# A minibinder at its interface, replacement by replacement

Our starting design is a helical minibinder of 65 residues. It sits against the bifunctional adenosylcobinamide kinase/adenosylcobinamide-phosphate guanylyltransferase of Bacillaceae, mainly through its second and third helices.

Target: MEKLMFYFITGGVRSGKSTYAETLATSLVKPLATIHYIATSVPYDEEMHKRVQLHQNQRQLQSQKYTTHEVPTDISSVFSSFAKGDVVLLDCLTTWLANELFTEKNSWTSLPYRKNVYQKIRATIKEVTKYPVTLIVVSNELFHDVPFSDKGTFYYQYLLGQIHQELIRFCTKAIVVEHGLPIVMKGGEND

Starting binder: MSRRERARSFFRLLVRLARALKAGDMARARRVARRIQRAYQSADQIDQDVQLTMMLNFGRIEEMV

Structure prediction before any mutation:
């Protein structure tokens, strides 16, 4: 019997949410299955190469099958690698949205463009739920103290809020991590 | 209670959590966190959307305390 599990994990900067998410992924992955770490960071080629090597070295010491994917925007490109019992750890939604929204100069000023970004993120997450994998999405709290005249930051925060609400409605469990304290907001109480 | 009253009650729990964390009082923080969990899990979807929005802005609540 397979149940789709979608975990949404968020919290502030340095809250411990990434450590919590990695520990959770290790506990949920099935024997002989793979953890897919999806990094949405946008490094230069040299920095991307170094980070991939560092992640692979760290995970090989743990004897766990672990694949790092550096995919700033085209996350669906790695879906063909998913197998039953795998865990997909998406780190993170906030950088993913920034990558999509600010890819081209001034595209974010277009309402149709912003709507397309929202729908792409929503559709991509829904597509992952069609695979026999456990999905863990890591996000961050909404930004505050932004420059008042920065419309790009305003639209980013508005879209992030909408995406958060939508994903929390879809998820099986929602967890907020603050100061290392995980707070299970949605789903069963297992702590 | 009205939705507005329930939202204010939940916000006060978040303020208490922020104060406990700022003071380093983890025993109190865990106790308040359990109250937050119970309040959220007993709420309907409309209230839960508001409550999660407050949680996603927790850093701003910490600035207030």
């Amino acid at each position: 019997m397979e149940k789709l599990m979608f975990y949404f994990i968020t919290g502030g900067v340095r809250s411990g949410k990434s450590t919590y998410a990695e520990t959770l992924a290790t506990s949920l992955v099935k024997p002989l299955a793979t953890i897919h770490y999806i990094a949405t960071s946008v490094p230069y080629d040299e920095e991307m190469h170094k980070r991939v090597q560092l992640h692979q070295n760290q995970r090989q010491l743990q004897s766990q099958k672990y694949t790092t994917h550096e995919v700033p925007t085209d996350i669906s490109s790695v879906f063909s690698s998913f197998a039953k019992g795998d865990v997909v750890l998406l780190d993170c939604l906030t950088t993913w949205l920034a990558n999509e929204l600010f890819t081209e100069k001034n595209s974010w000023t277009s309402l149709p463009y912003r709507k397309n970004v929202y729908q792409k993120i929503r559709a991509t997450i829904k597509e992952v739920t069609k695979y026999p994998v456990t999905l863990i999405v890591v996000s961050n709290e909404l930004f505050h103290d932004v420059p008042f005249s920065d419309k790009g930051t305003f639209y980013y925060q508005y879209l992030l809020g909408q995406i958060h609400q939508e994903l929390i409605r879809f998820c099986t469990k929602a967890i907020v991590v603050e100061h290392g304290l995980p707070i299970v907001m949605k789903g069963g109480e297992n702590d | 209670m009205s939705r507005r009253e329930r939202a204010r009650s939940f916000f006060r729990l978040l303020v208490r959590l922020a104060r406990a964390l700022k003071a380093g009082d983890m025993a109190r923080a865990r106790r308040v966190a359990r109250r937050i969990q119970r309040a959220y899990q007993s709420a309907d979807q409309i209230d839960q959307d508001v409550q999660l929005t407050m949680m996603l802005n927790f850093g701003r609540i910490e600035e207030m305390v």

In helix 1, binder L21 rests against target H179. Helix 2 follows a target strand, with binder A33 and Q37 on target I183, and binder I36 and Y40 on target M185. Helix 3 lays binder L52, M55 and L56 over a largely nonpolar patch including target L142, I168 and V176.

Every structure and binding change here comes from computation, with nothing measured in the lab. Each round alters the parent, meaning the best design so far.

## Round 1: Y to Q at position 40, L to Q at position 52

Binder Y40 lies against target M185 and K186, and binder L52 against target I168. Would we anticipate weaker binding with glutamine at both?

Prediction: Yes, far weaker. The variant finds no dependable placement. Polar amides probably cover this nonpolar surface poorly, though we cannot separate the two replacements.

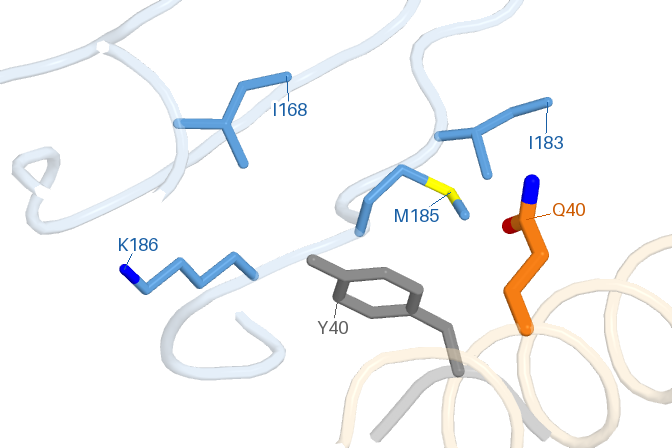
Y to Q at position 40, overlaid on the parent's pose, with the old side chain gray, the new orange, and target I168, I183, M185 and K186 blue. These views use one predicted model apiece and draw its polar contacts as dashes; the description keeps to bonds found in a majority of the models.

## Round 2: Q to L at position 37

Binder Q37 leans on target I183. Is leucine here an improvement or a regression in binding?

Prediction: A large regression. The binder's position becomes uncertain. Leucine might seem a natural partner for isoleucine, but glutamine's amide may be needed beside the strand's polar backbone.

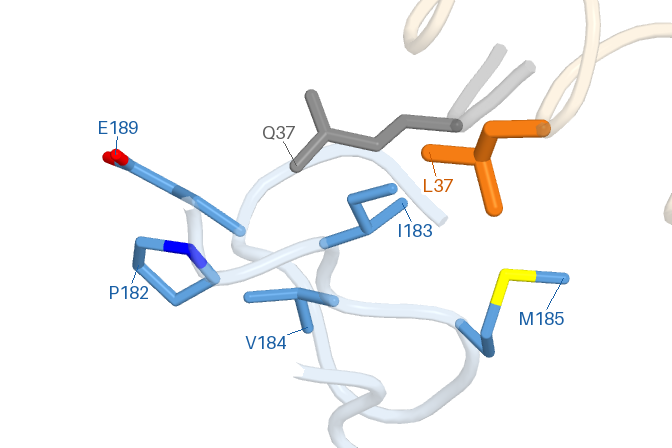
Q to L at position 37, with target I183, V184 and M185.

## Round 3: Q to L at position 51

Binder Q51 makes no lasting contact with the target. With leucine, is binding tightened or loosened?

Prediction: Tightened, by the look of it, and this variant becomes the parent. Binder L51 reaches target M185, plausibly extending the nonpolar cover around that methionine.

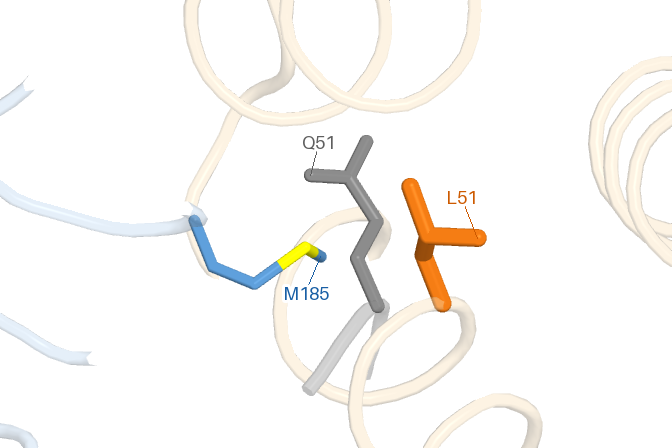
Q to L at position 51, with target M185.

## Round 4: L to P at position 52, R to F at position 60

Binder L52 meets target I168, while binder R60 grazes target F143. Could proline and phenylalanine give a tighter hold?

Prediction: No, a far looser hold. No convincing complex emerges. Proline is the likelier culprit, since it disrupts helices, but neither replacement is tested alone.

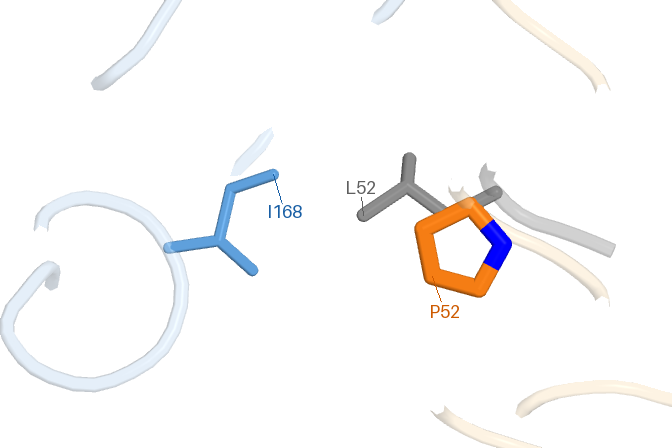
L to P at position 52, overlaid on the parent's pose, with target I168.

## Round 5: L to I at position 21

Binder L21 rests against target H179. Would we expect its isomer, isoleucine, to bind less well?

Prediction: Yes, weaker binding is expected. Binder I21 still meets target H179, so the contacts do not explain the loss. Branching nearer the backbone may suit the helix or the local fit less well.

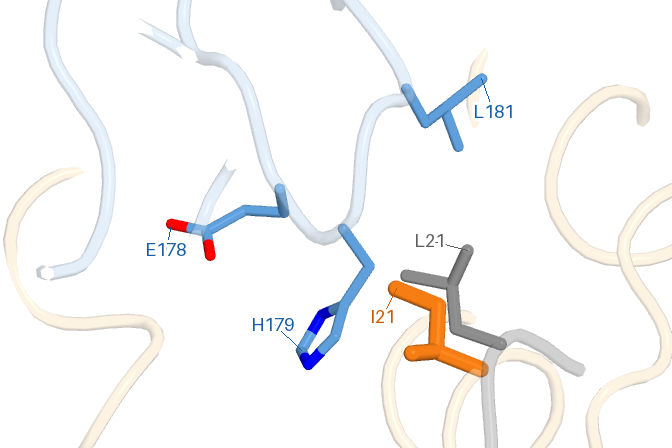
L to I at position 21, with target E178, H179 and L181.

## Round 6: Y to L at position 40, G to A at position 59

Binder Y40 covers target M185 and K186, and the backbone of binder G59 hydrogen-bonds to target E141. Do leucine and alanine improve binding or set it back?

Prediction: They set it far back. Binder L40 keeps only target M185, and binder A59 merely brushes target E141. Binder I36 and L51 lose target M185, and binder L56 loses target T10. Removing the ring, crowding the glycine site, or both may unseat the helices.

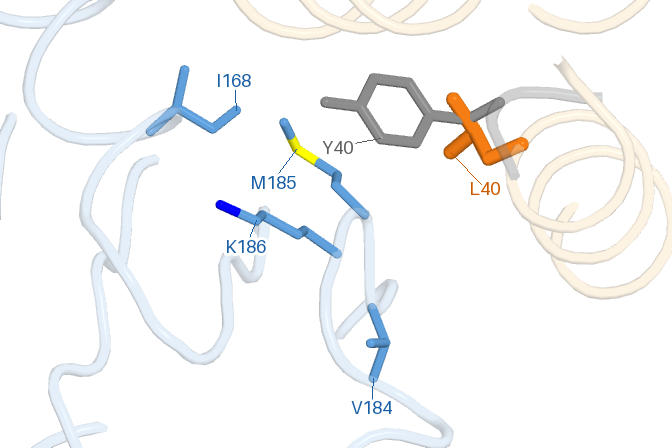
Y to L at position 40, with target I168, V184, M185 and K186.

## Round 7: L to Q at position 21

The parent's L21 sits against target H179. Does glutamine tighten binding or loosen it?

Prediction: It loosens it greatly. The binder cannot be placed reliably, which suggests that a nonpolar side chain matters here, either against the histidine ring or within the binder's own fold.

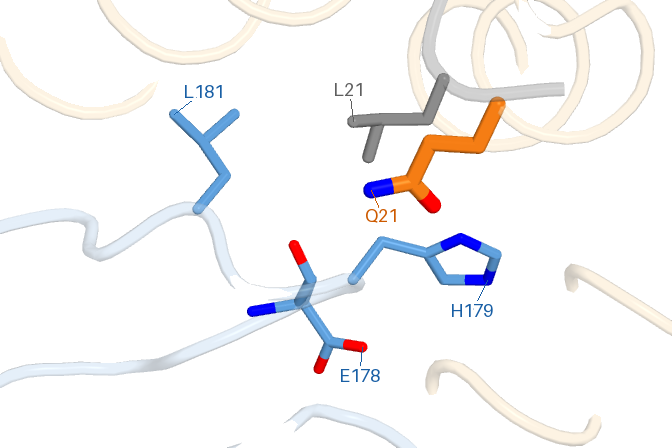
L to Q at position 21, with target E178, H179 and L181.

## Round 8: Q to Y at position 41, R to I at position 60

Binder Q41 skims target V184, M185 and G188, and binder R60 skims target F143. Could tyrosine and isoleucine strengthen the hold?

Prediction: No, the hold is much looser. Yet binder Y41 hydrogen-bonds to the backbone of target G187 and G188 and lies along target G188 to N190, while binder I60 meets target F143. The binder also shifts, so these local gains may cost it the overall fit.

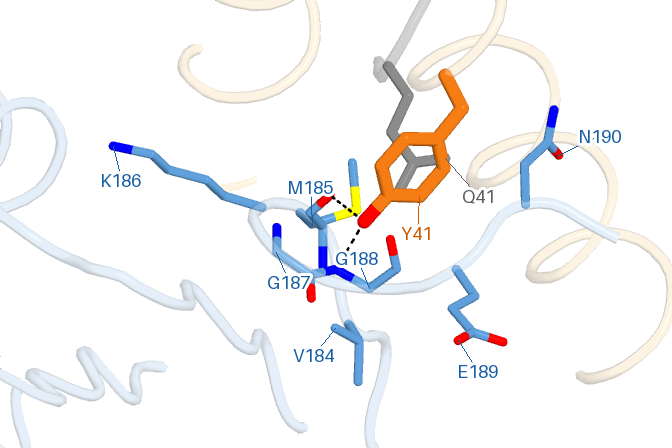
Q to Y at position 41, with target V184 through N190.

## Round 9: R to Y at position 60

Binder R60 makes only glancing contact with target F143. Would we anticipate weaker binding with tyrosine?

Prediction: No, comparable binding, and the parent stays. Binder Y60 settles against target F143, but pairing these rings apparently adds little.

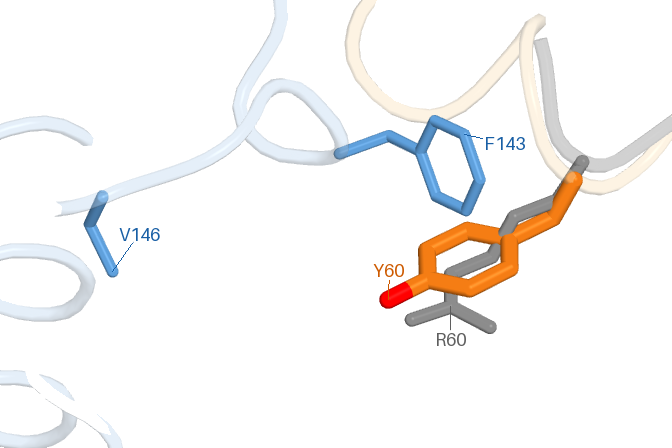
R to Y at position 60, with target F143 and V146.

## Round 10: Q to R at position 41, Q to E at position 45

Binder Q41 lightly touches target V184, M185 and G188, and binder Q45 just reaches target R169. For binding, is the charged pair an improvement or a regression?

Prediction: An improvement, and both replacements carry forward. Binder R41 lies against target N190, while binder E45 has no consistent partner. Arginine may suit the target's acidic tail, and glutamate the charge of target R169, but neither earns the credit alone.

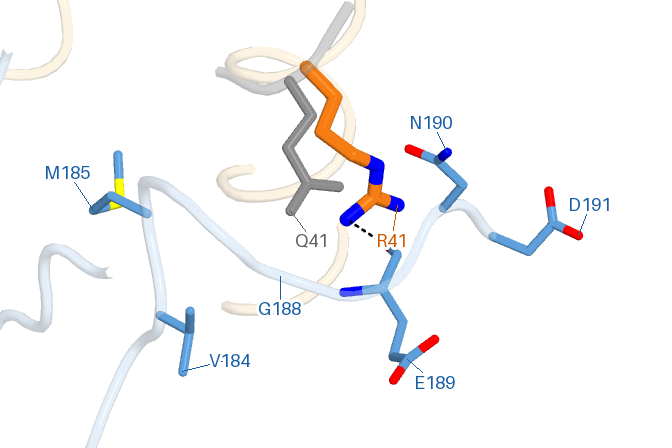
Q to R at position 41, with target V184, M185 and G188 through D191.

## Round 11: M to V at position 55

Binder M55 nestles against target V176 and M185. With valine, is binding tightened or loosened?

Prediction: Loosened, and by a lot. Binder V55 keeps both partners, and binder R30, D49 and R60 gain contacts with target L181, R169 and F143 respectively. However, binder Q37 loses a hydrogen bond to the backbone of target V184. The shorter, branched side chain may force a less favorable seating.

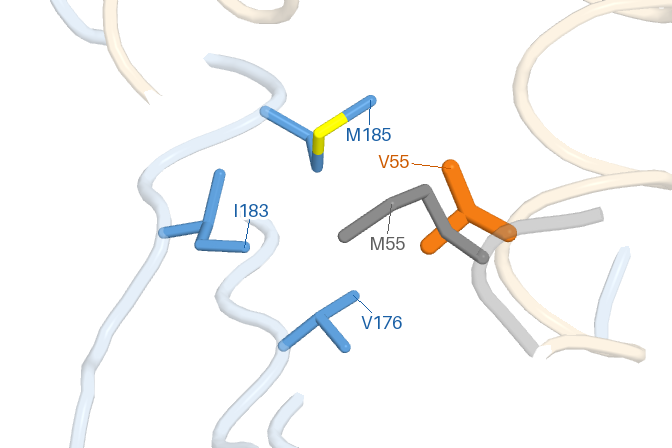
M to V at position 55, with target V176, I183 and M185.

## Round 12: I to E at position 36

Binder I36 presses against target M185. Could glutamate give a tighter hold?

Prediction: No, a far looser one. No trustworthy binding arrangement remains, probably because burying a charge against methionine is costly.

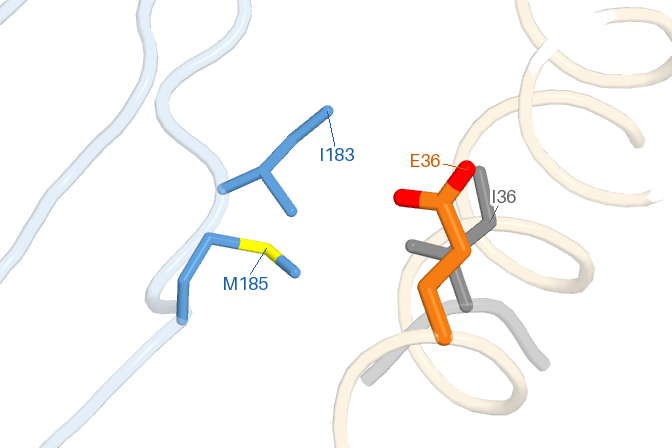
I to E at position 36, with target I183 and M185.

## Round 13: L to F at position 52

Binder L52 now touches target I168 and M185. Would we expect the bulkier phenylalanine to bind less well?

Prediction: No, we would expect better binding, and this becomes the parent. Binder F52 spans target I168, A174, V176 and M185, and likely fills the nonpolar patch more completely. Binder R41 gains hydrogen bonds to the backbone of target V184 and M185, and binder D49 meets target Q165, although binder L51 leaves target M185.

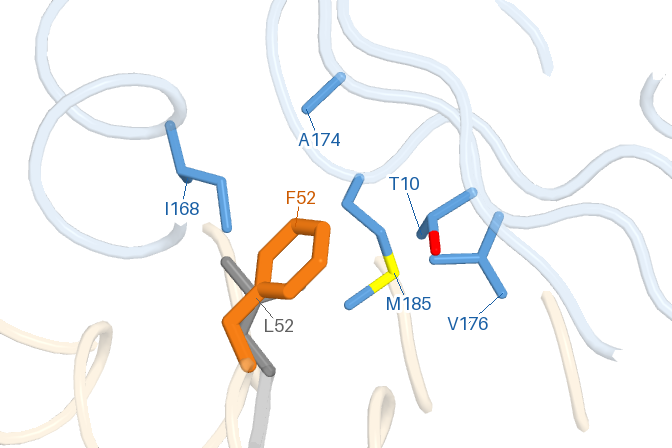
L to F at position 52, with target T10, I168, A174, V176 and M185.

## Round 14: M to R at position 64

Binder M64 has no regular partner on the target. Is arginine a step forward or back for binding?

Prediction: Neither; it performs on par, and the parent stays. Binder R64 also makes no lasting contact, which probably explains the indifference.

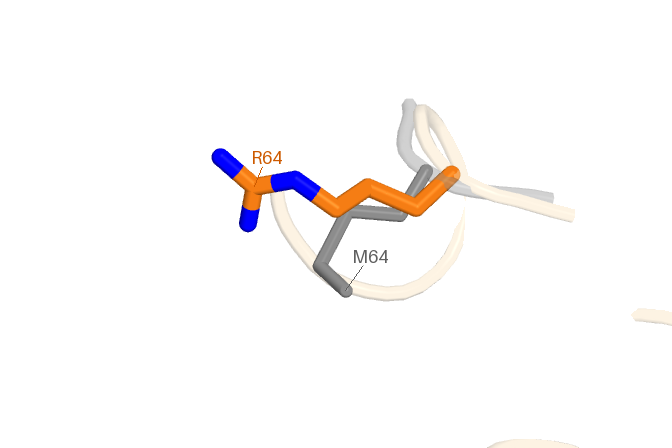
M to R at position 64, with no target residue close enough to draw.

## Round 15: I to E at position 46

Binder I46 does not consistently touch the target. Does glutamate tighten binding or loosen it?

Prediction: Seemingly neither, so the parent is kept. Binder E46 is likewise unengaged. Unlike a glutamate at binder position 36, it can presumably keep its charge in water.

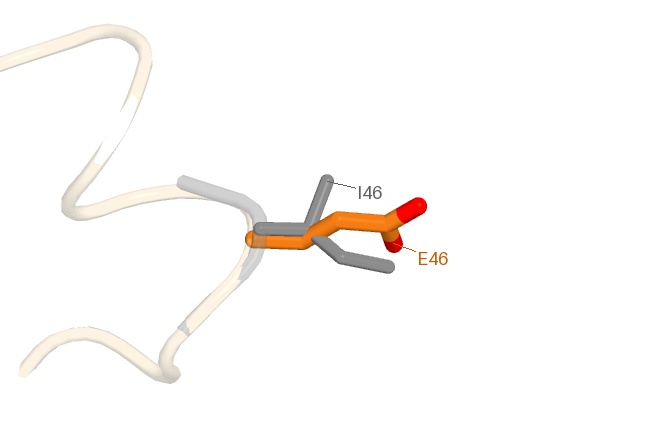
I to E at position 46, with no target residue near enough to show.

## Round 16: Y to I at position 40, F to S at position 52

Binder Y40 rests on target M185, and binder F52 on target I168, A174, V176 and M185. Could isoleucine and serine grip more tightly?

Prediction: No, much more loosely. The binder loses any well-defined seat. Removing both rings probably strips away nonpolar cover, though each one's share is unknown.

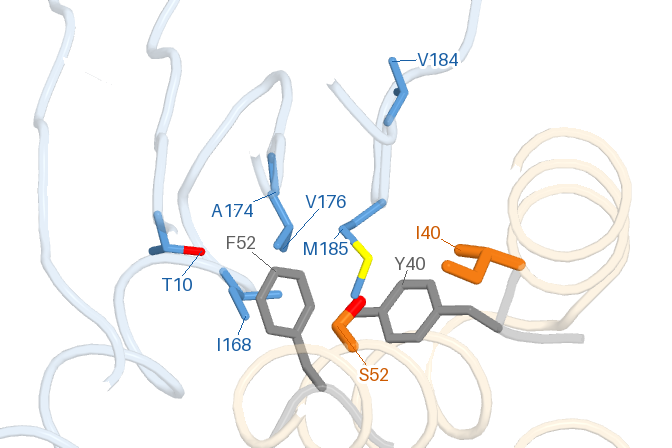
F to S at position 52 and Y to I at position 40, with target I168, A174, V176 and M185.

## Round 17: A to R at position 7

Binder A7, in helix 1, has no persistent target contact. Would we anticipate weaker binding with arginine?

Prediction: No, comparable binding, and the parent is unchanged. Binder R7 finds no partner either, and presumably has room outside the interface.

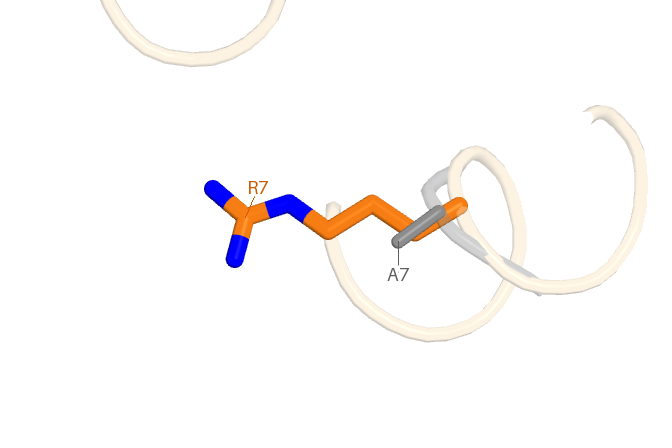
A to R at position 7, with no target residue within drawing range.

## Round 18: L to Q at position 21

Binder L21 still meets target H179, in a parent that has gained R41, E45 and F52 since round 7. Is glutamine now an improvement or a regression?

Prediction: A large regression in binding. Again the binder has no reliable placement, so gains elsewhere apparently cannot make up for this leucine.

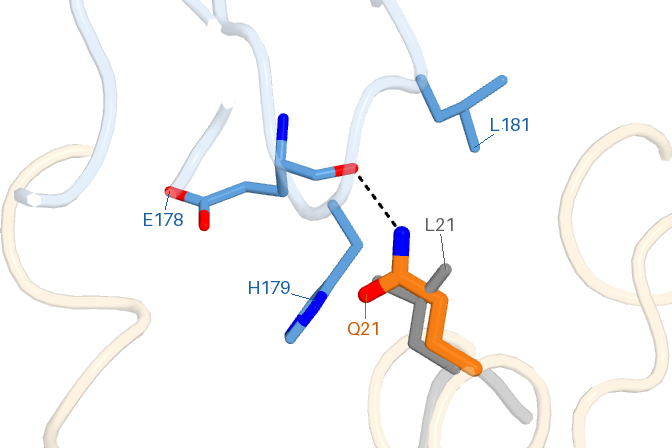
L to Q at position 21, with target E178, H179 and L181.

## The resulting design and what the target wants

The best design comes from round 13 and is predicted to bind far better than the start. It carries Q to R at position 41, Q to E at position 45, Q to L at position 51 and L to F at position 52.

Final binder: MSRRERARSFFRLLVRLARALKAGDMARARRVARRIQRAYRSADEIDQDVLFTMMLNFGRIEEMV

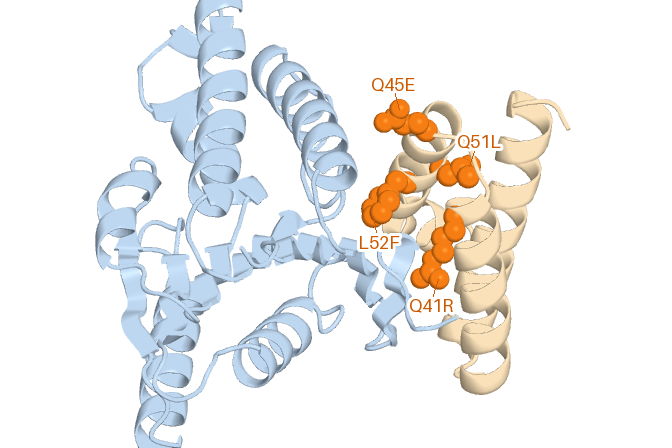
The whole final complex, with the target pale blue, the binder pale orange and side chains that differ from the start as orange spheres.

The predictions favor generous nonpolar cover over target I168, A174, V176 and M185, supplied by binder I36, Y40, F52 and M55, although Y40 is only ever replaced alongside another residue. They also favor leucine at binder position 21, against target H179, and leucine over glutamine at binder position 51, even though its contact does not persist.

Around this center, the confidently modelled final complex uses polar side chains. Binder Q37 and R41 hydrogen-bond to the target backbone around V184, and binder E45 and D49 form salt bridges with target R169, a link E45 lacks when first introduced. The backbones of binder L56 and G59 hydrogen-bond to target L142 and E141 respectively.

The replacements tried singly at binder positions 7, 46, 60 and 64 make little predicted difference. The predictions disfavor polar side chains at binder positions 21 and 36, branching near the backbone at 21 and 55, leucine at 37 and, on the evidence of paired replacements, proline or polar residues at 52.